# A nanobody against a bacterial TUDOR domain

An arginine, with its long reach and positive charge, stood out on a strand of the target, a hypervirulence associated TUDOR domain-containing protein from Gammaproteobacteria. Every structure and every effect on binding described here came from computation, not experiment.

Target sequence: MRDRVRLNPGEELKLEGSRTKGPLGETEIDTYSVINKAGEVVGSVVHSDHTAIKGFKRTQTLVQKDAEGSVLVDKRW

Starting nanobody: QVQLVETGGGLVQPGGSLRLSCTASGFIDDADLTTWYRQAPGKQRELVAVINSDGDFTNYTDSVRGRFTISRDNTKNMVYLQMNSLKPEDTAVYYCNVTSNYSWGQGTQVTVSS

Structure prediction before any mutation:
Amino acid sequence: MRDRVRLNPGEELKLEGSRTKGPLGETEIDTYSVINKAGEVVGSVVHSDHTAIKGFKRTQTLVQKDAEGSVLVDKRW
Amino acid sequence: QVQLVETGGGLVQPGGSLRLSCTASGFIDDADLTTWYRQAPGKQRELVAVINSDGDFTNYTDSVRGRFTISRDNTKNMVYLQMNSLKPEDTAVYYCNVTSNYSWGQGTQVTVSS
């Protein structure tokens, strides 16, 4: 998923939380802050990864917002 | 799309406290983050605080860390921003939004003035 995130030079993703949803843990949700070189939070990323129980179809989503709340990335695959 | 309404703003003196509420009209997706932003006159909107759907992840911009607390009550479909030790620099219209929304509510005005 990192290849779909838009980072300016010096920005890094910091994993802030990881959780699972569904009775079988079939959805994993990872939440990140975008941190600049000065250590300030300048955005967010939410990545979800769902595996269907029947057929095992995998669906991922990624939403990234900047510090002003504008959506930079909104992808599903 | 979820509709969000901001309430709880007002006029307070420096050092005072306010609690803002963000009320959702529908279900917030498990993958959504809810974020409080603020916009002071003549400035760009800025991120203030972030919370995930379970409430076990929070983060803050440095200027409010230690003074503001974001929280949520999923039984009421609400997200809160507790603002303590308010400063004149906190004067702004405060907005909440979720990761999947592109539109903005009316916001709630917070004014910190002696």

Residues are numbered sequentially along each chain, not by an antibody scheme. That arginine, target R19, initially met the binder's CDR1 and CDR2 loops, while CDR3 lay along target K65 and the framework covered target A67 to G69. Each trial altered the best nanobody so far, called the reference.

## The loops across the target's strands

Trial 1 changed L to P at position 33 and N to H at position 59, and ranked far better. Binder P33 kept leucine's contact with target T31 and added target V46, while binder H59 lay against target V41 as asparagine had. Binder D30 also gained a salt bridge to target R19. Either change could have driven the gain, and both entered the reference.

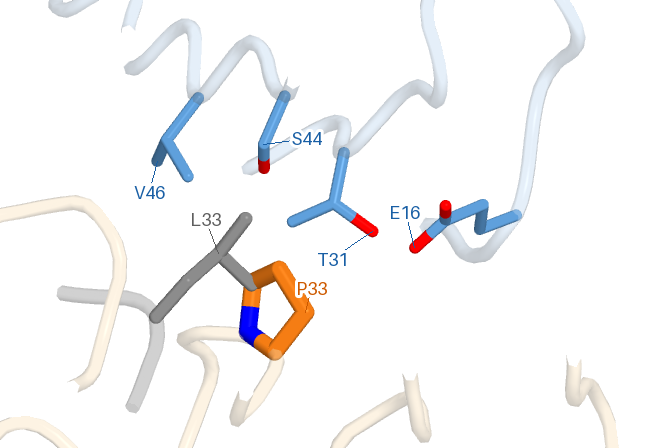
L to P at position 33 near target T31 and V46, with the old side chain gray, the new one orange and target residues blue. Throughout, dashed lines are the polar contacts of just the one model drawn; the text follows the consensus of the predictions, so the two can differ.

Trial 2, with A to S at position 31 and Y to H at position 102, was superior by the score. Binder S31 still rested on target I29. The smaller H102 of the binder touched less of the target than tyrosine, but kept target V71 and the hydrogen bond to target D74. These contacts did not explain the gain. Both changes were carried forward.

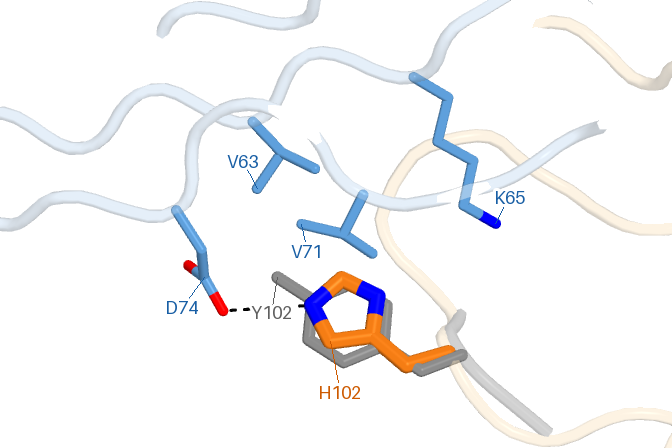
Y to H at position 102 beside target V63, V71 and D74.

Trial 3 changed S to A at position 31 and H to N at position 59, and ranked lower. Alanine met target I29 just as serine had, but asparagine lost histidine's contact with target E40 and its hydrogen bond to the backbone of target V41. That suggested position 59 mattered more here. The reference stood.

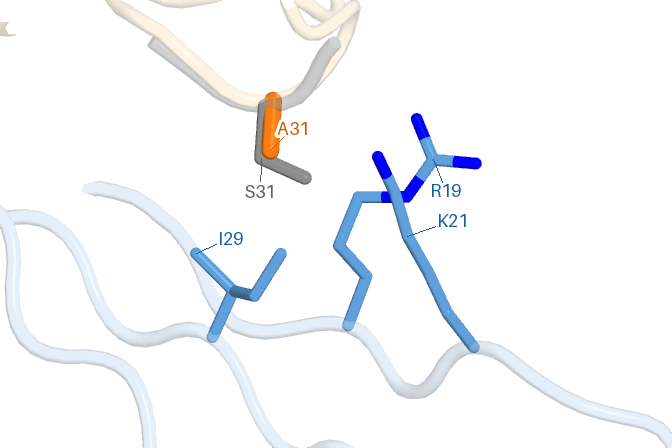
S to A at position 31 near target R19 and I29.

In trial 4, P to L at position 33 and F to K at position 57 gave a design predicted to bind better. Binder L33 reached target E16 as well as T31. Binder K57 took over phenylalanine's contact with E16, where a positive charge plausibly suited the carboxylate, although no salt bridge appeared. Binder H59 also gained a hydrogen bond to E16. Both changes were kept, and the return of leucine suggested that proline had not been essential.

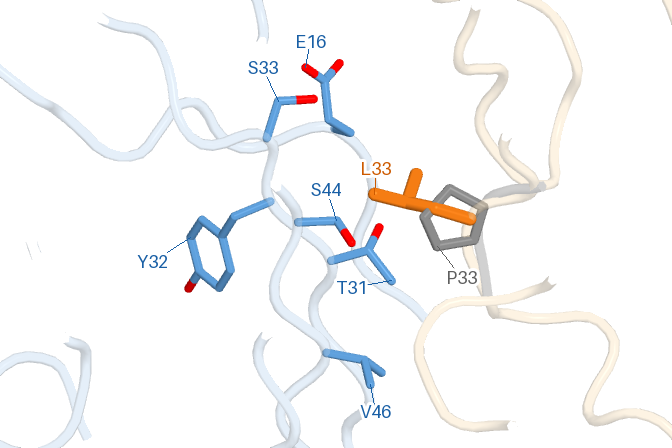
P to L at position 33 among target E16, T31 and V46.

## CDR1 and CDR3 around target T31 and V46

Trial 5 changed D to L at position 32 and L to I at position 33, and ranked far worse. Binder D32 had only grazed target T31 and V46, while binder L33 had lain on target E16 and T31. The variant could not be placed reliably. Removing a charge and adding a branch near the backbone may have reshaped CDR1.

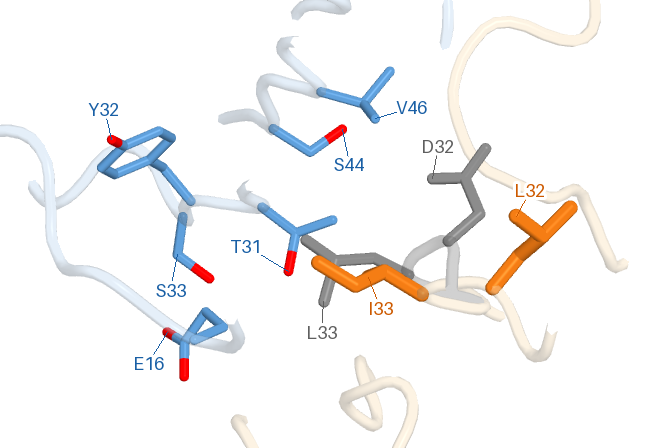
D to L at position 32 and L to I at position 33, overlaid on the earlier pose near target E16, T31 and V46.

Trial 6 paired S to I at position 31 with N to S at position 52, and was far inferior by the score. Isoleucine added contact with target T31, but the shorter serine lost asparagine's hydrogen bond to the backbone of target E16. Binder D30 and S53 also lost hydrogen bonds to target R19. Extra nonpolar contact apparently could not make up for these polar links.

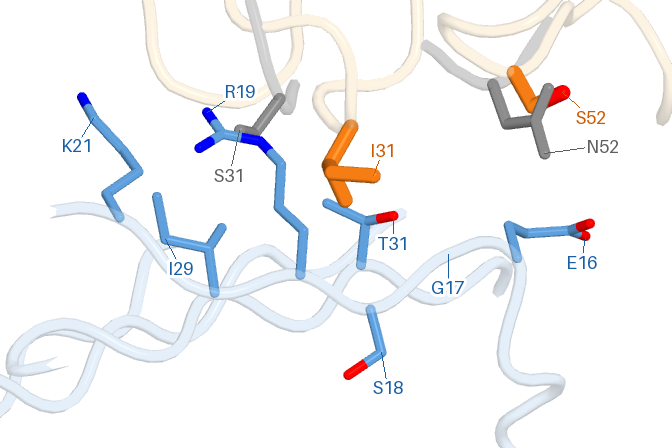
S to I at position 31 and N to S at position 52 near target E16, R19, I29 and T31.

With T to D at position 99 and S to Y at position 100, trial 7 ranked far lower. Binder T99 had hydrogen-bonded to target S44 and nestled against target V45, V46 and V63, which binder S100 partly brushed. No dependable pose emerged. A charge among valines, or a bulky ring beside them, could have been responsible.

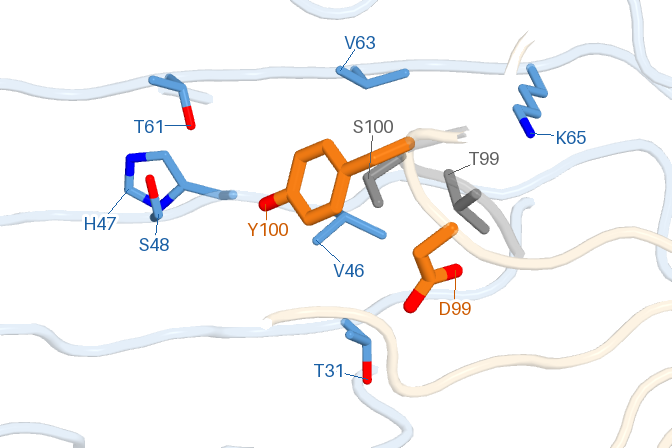
T to D at position 99 and S to Y at position 100 near target V46, V63 and K65.

Trial 8 changed D to Y at position 32 and S to N at position 100, and was predicted to bind far worse. Both original residues had only skimmed the surface around target V46, yet the variant's placement was uncertain. Light contact evidently did not guarantee freedom to change, perhaps because one of them supported its loop's shape.

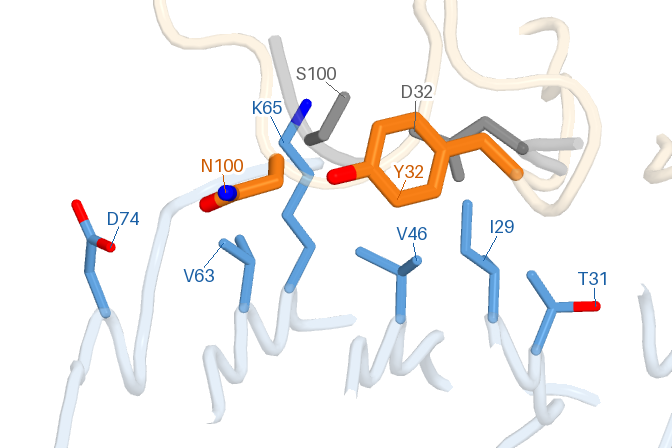
D to Y at position 32 and S to N at position 100, overlaid on the earlier pose near target T31, V46 and V63.

Trial 9, with S to N at position 31 and N to S at position 97, ranked worse. Binder N31 gained a hydrogen bond to target R19, and binder S97 gained one to target K65. However, binder D30 lost its backbone bond to R19, so the new bonds may have come at the expense of a better one.

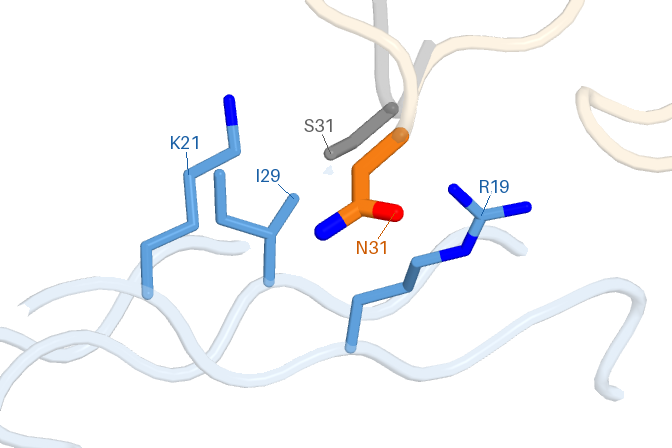
S to N at position 31 beside target R19 and I29.

## CDR2 and CDR3 around target E16 and S44

Trial 10 changed V to L at position 50 and T to I at position 99, and ranked far lower. Leucine pressed more closely on target V41. Isoleucine gained a backbone bond to target K65 but, lacking a hydroxyl, lost threonine's bond to target S44, along with its contact with target V63.

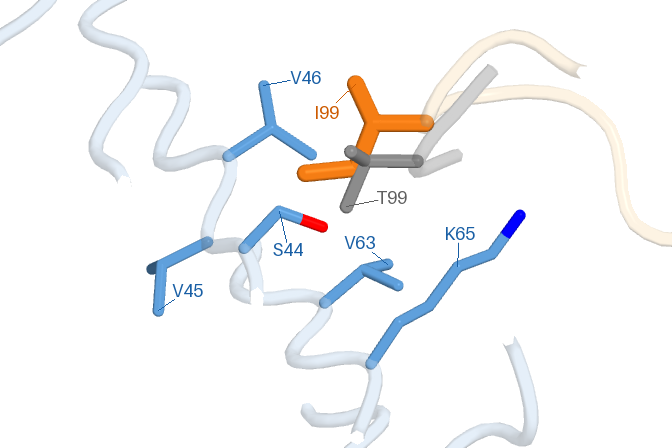
T to I at position 99 among target S44, V46, V63 and K65.

Changing S to T at position 31 and K to Y at position 57 made trial 11 far inferior by the score. Threonine lost contact with target I29. Tyrosine hydrogen-bonded to target E16, but the positive charge was gone, and binder L33 and N52 no longer packed against E16. One new bond seemed a poor trade for that arrangement.

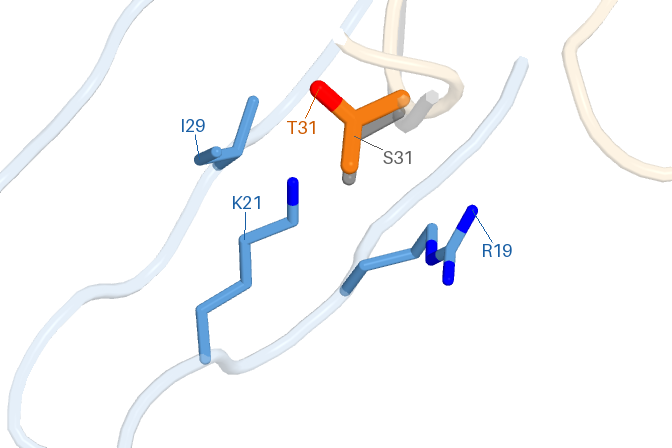
S to T at position 31 near target R19 and I29.

Trial 12 changed N to T at position 52 and H to I at position 59, and ranked far worse. Both positions lost their hydrogen bonds to target E16, and isoleucine kept only target V41, giving up target K14. The branched replacements probably could not supply the hydrogen bond donors where E16 needed them.

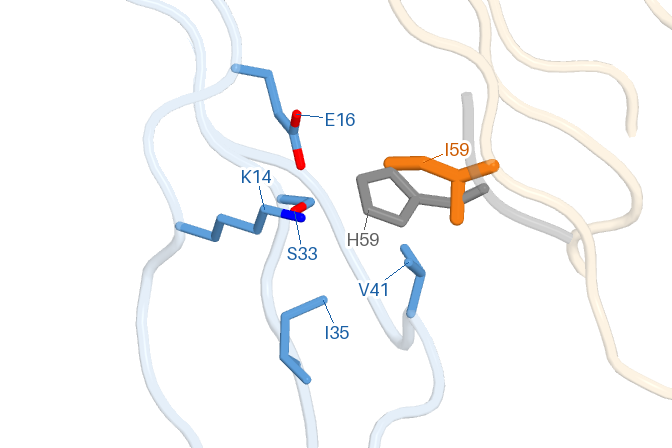
H to I at position 59 near target K14, E16 and V41.

In trial 13, D to E at position 54 and T to V at position 99 were together predicted to bind far worse. Despite its identical charge, the longer glutamate lost the salt bridge to target R19. Valine, nearly threonine's shape, preserved the packing but not the hydrogen bond to target S44. Either loss could have been costly.

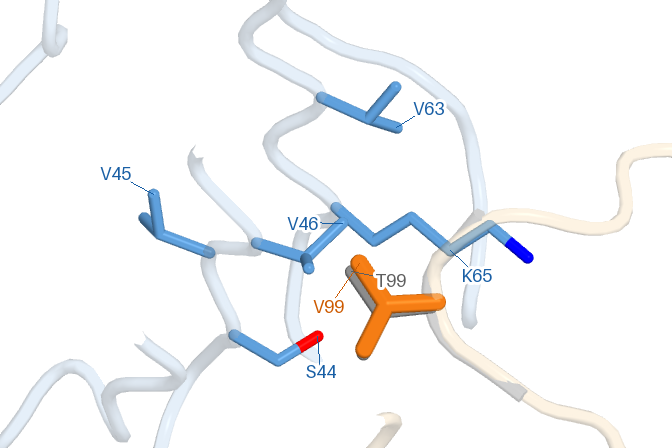
T to V at position 99 among target S44, V45, V46 and V63.

## CDR2 beside target R19 and V41

Trial 14 changed N to K at position 52 and S to N at position 53, and ranked far lower. Lysine touched target E16 and G17 without asparagine's bond to the backbone, and binder N53 lost serine's bond to target R19. Binder D30 and D54 lost links to R19 too, suggesting a wider disturbance around the arginine.

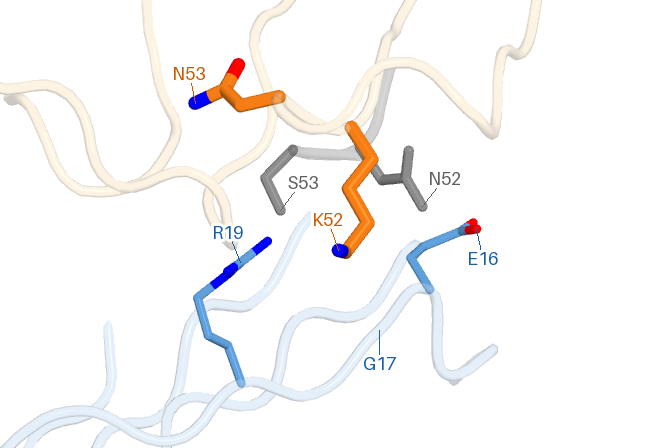
N to K at position 52 and S to N at position 53 near target E16, G17 and R19.

Trial 15, with V to L at position 50 and S to E at position 100, ranked about the same and was not adopted. Both positions stayed at the fringe of contact, leucine near target V41 and glutamate near target V46 and V63. This tolerance pointed to position 99 as the likelier source of the loss in trial 10.

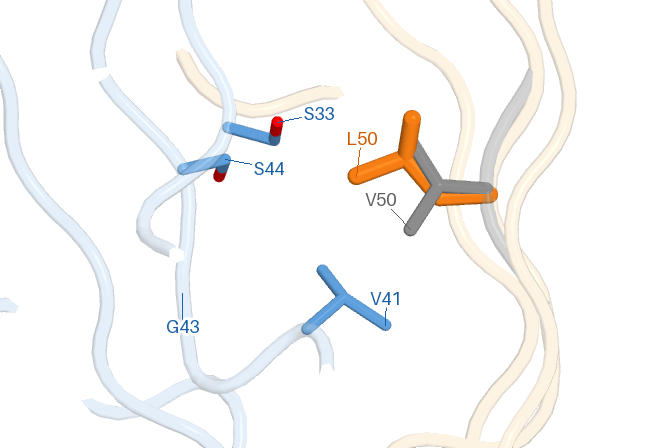
V to L at position 50 near target V41, G43 and S44.

## The CDR2 and CDR3 ends of the site

Trial 16 changed S to E at position 53 and T to Q at position 99, and was far inferior by the score. Glutamate formed a salt bridge with target R19. Glutamine still bonded to target S44 and added a bond to the backbone of target V63, but left target V45. The contacts gave no clear explanation, though both longer side chains may have fitted awkwardly.

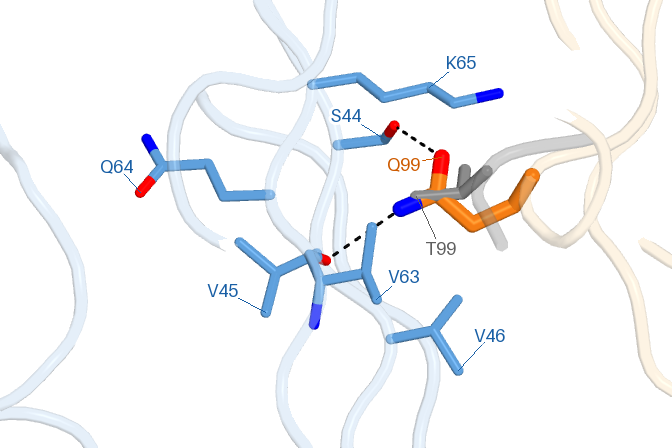
T to Q at position 99 among target S44, V45, V63 and K65.

With D to T at position 29 and K to R at position 57, trial 17 ranked far worse. Binder D29 had formed a salt bridge with target K21, and binder K57 had lain against target E16. The variant had no trustworthy pose. Arginine conserved the charge, making the loss of aspartate a plausible but unproven cause.

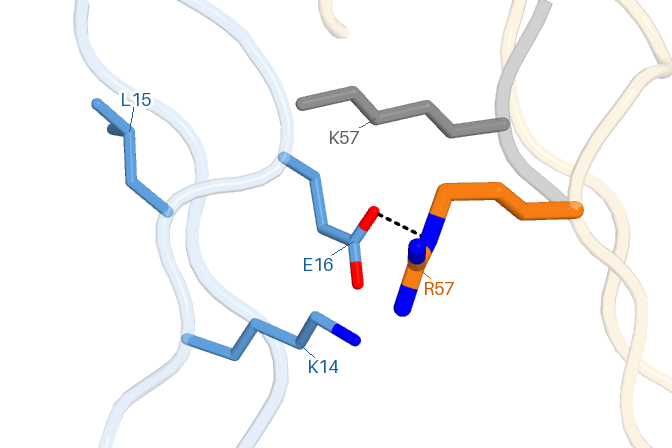
K to R at position 57 near target K14 and E16.

Trial 18 changed H to N at position 59 and T to P at position 99, and was predicted to bind far worse. It removed both the histidine spanning target K14, E16 and V41 and the threonine bonded to target S44, and no reliable placement was found. Proline may also have distorted the CDR3 backbone.

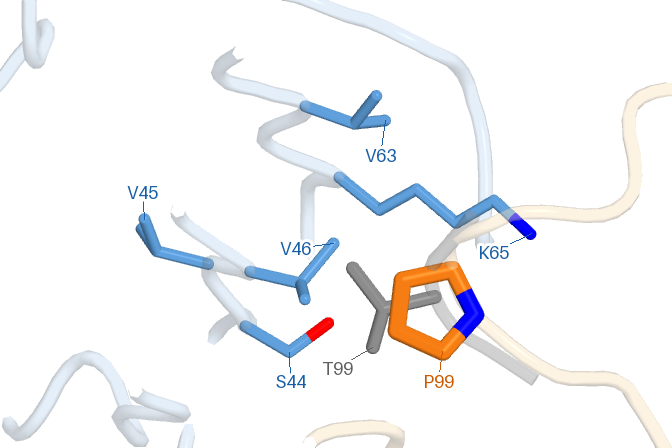
T to P at position 99, overlaid on the earlier pose near target S44, V46 and K65.

## The whole interface

The best design came from trial 4. It ranked far higher than the start, had a confidently predicted interface, and differed by carrying S31, K57, H59 and H102.

Final nanobody: QVQLVETGGGLVQPGGSLRLSCTASGFIDDSDLTTWYRQAPGKQRELVAVINSDGDKTHYTDSVRGRFTISRDNTKNMVYLQMNSLKPEDTAVYYCNVTSNHSWGQGTQVTVSS

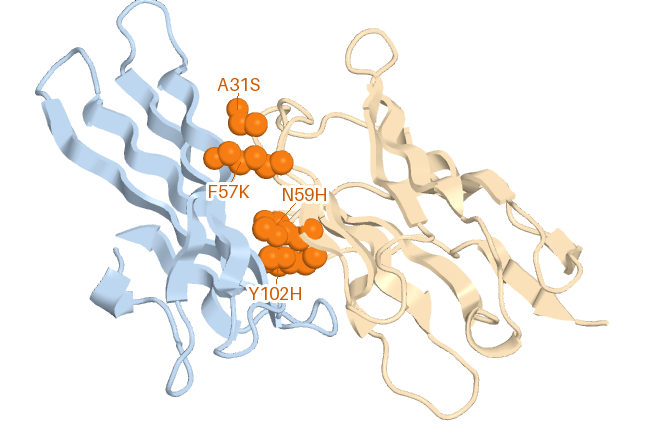
The final complex, with the target pale blue, the binder pale orange and side chains that differ from the start as orange spheres.

The predictions favored matching each charged patch of the target. Target R19 and K21 suited binder aspartates at 29, 30 and 54, with small serines at 31 and 53. Target E16 suited binder N52 and H59 as hydrogen bond donors, with K57 and L33 alongside. At target S44 and the neighboring valines, the preferred residue was binder T99, compact and carrying both a hydroxyl and a methyl group.

The favored design also kept CDR3 backbone bonds to target K65, binder H102 against target D74, and framework contacts from binder Y37, R45, L47 and W104 to target A67 through G69. Because changes came in pairs, individual preferences remained inferences. Still, the predictions argued against replacing binder D32, N52, H59 or T99, enlarging binder residues 31, 53 or 54, or adding contacts at the expense of the existing bonds to target R19 and E16.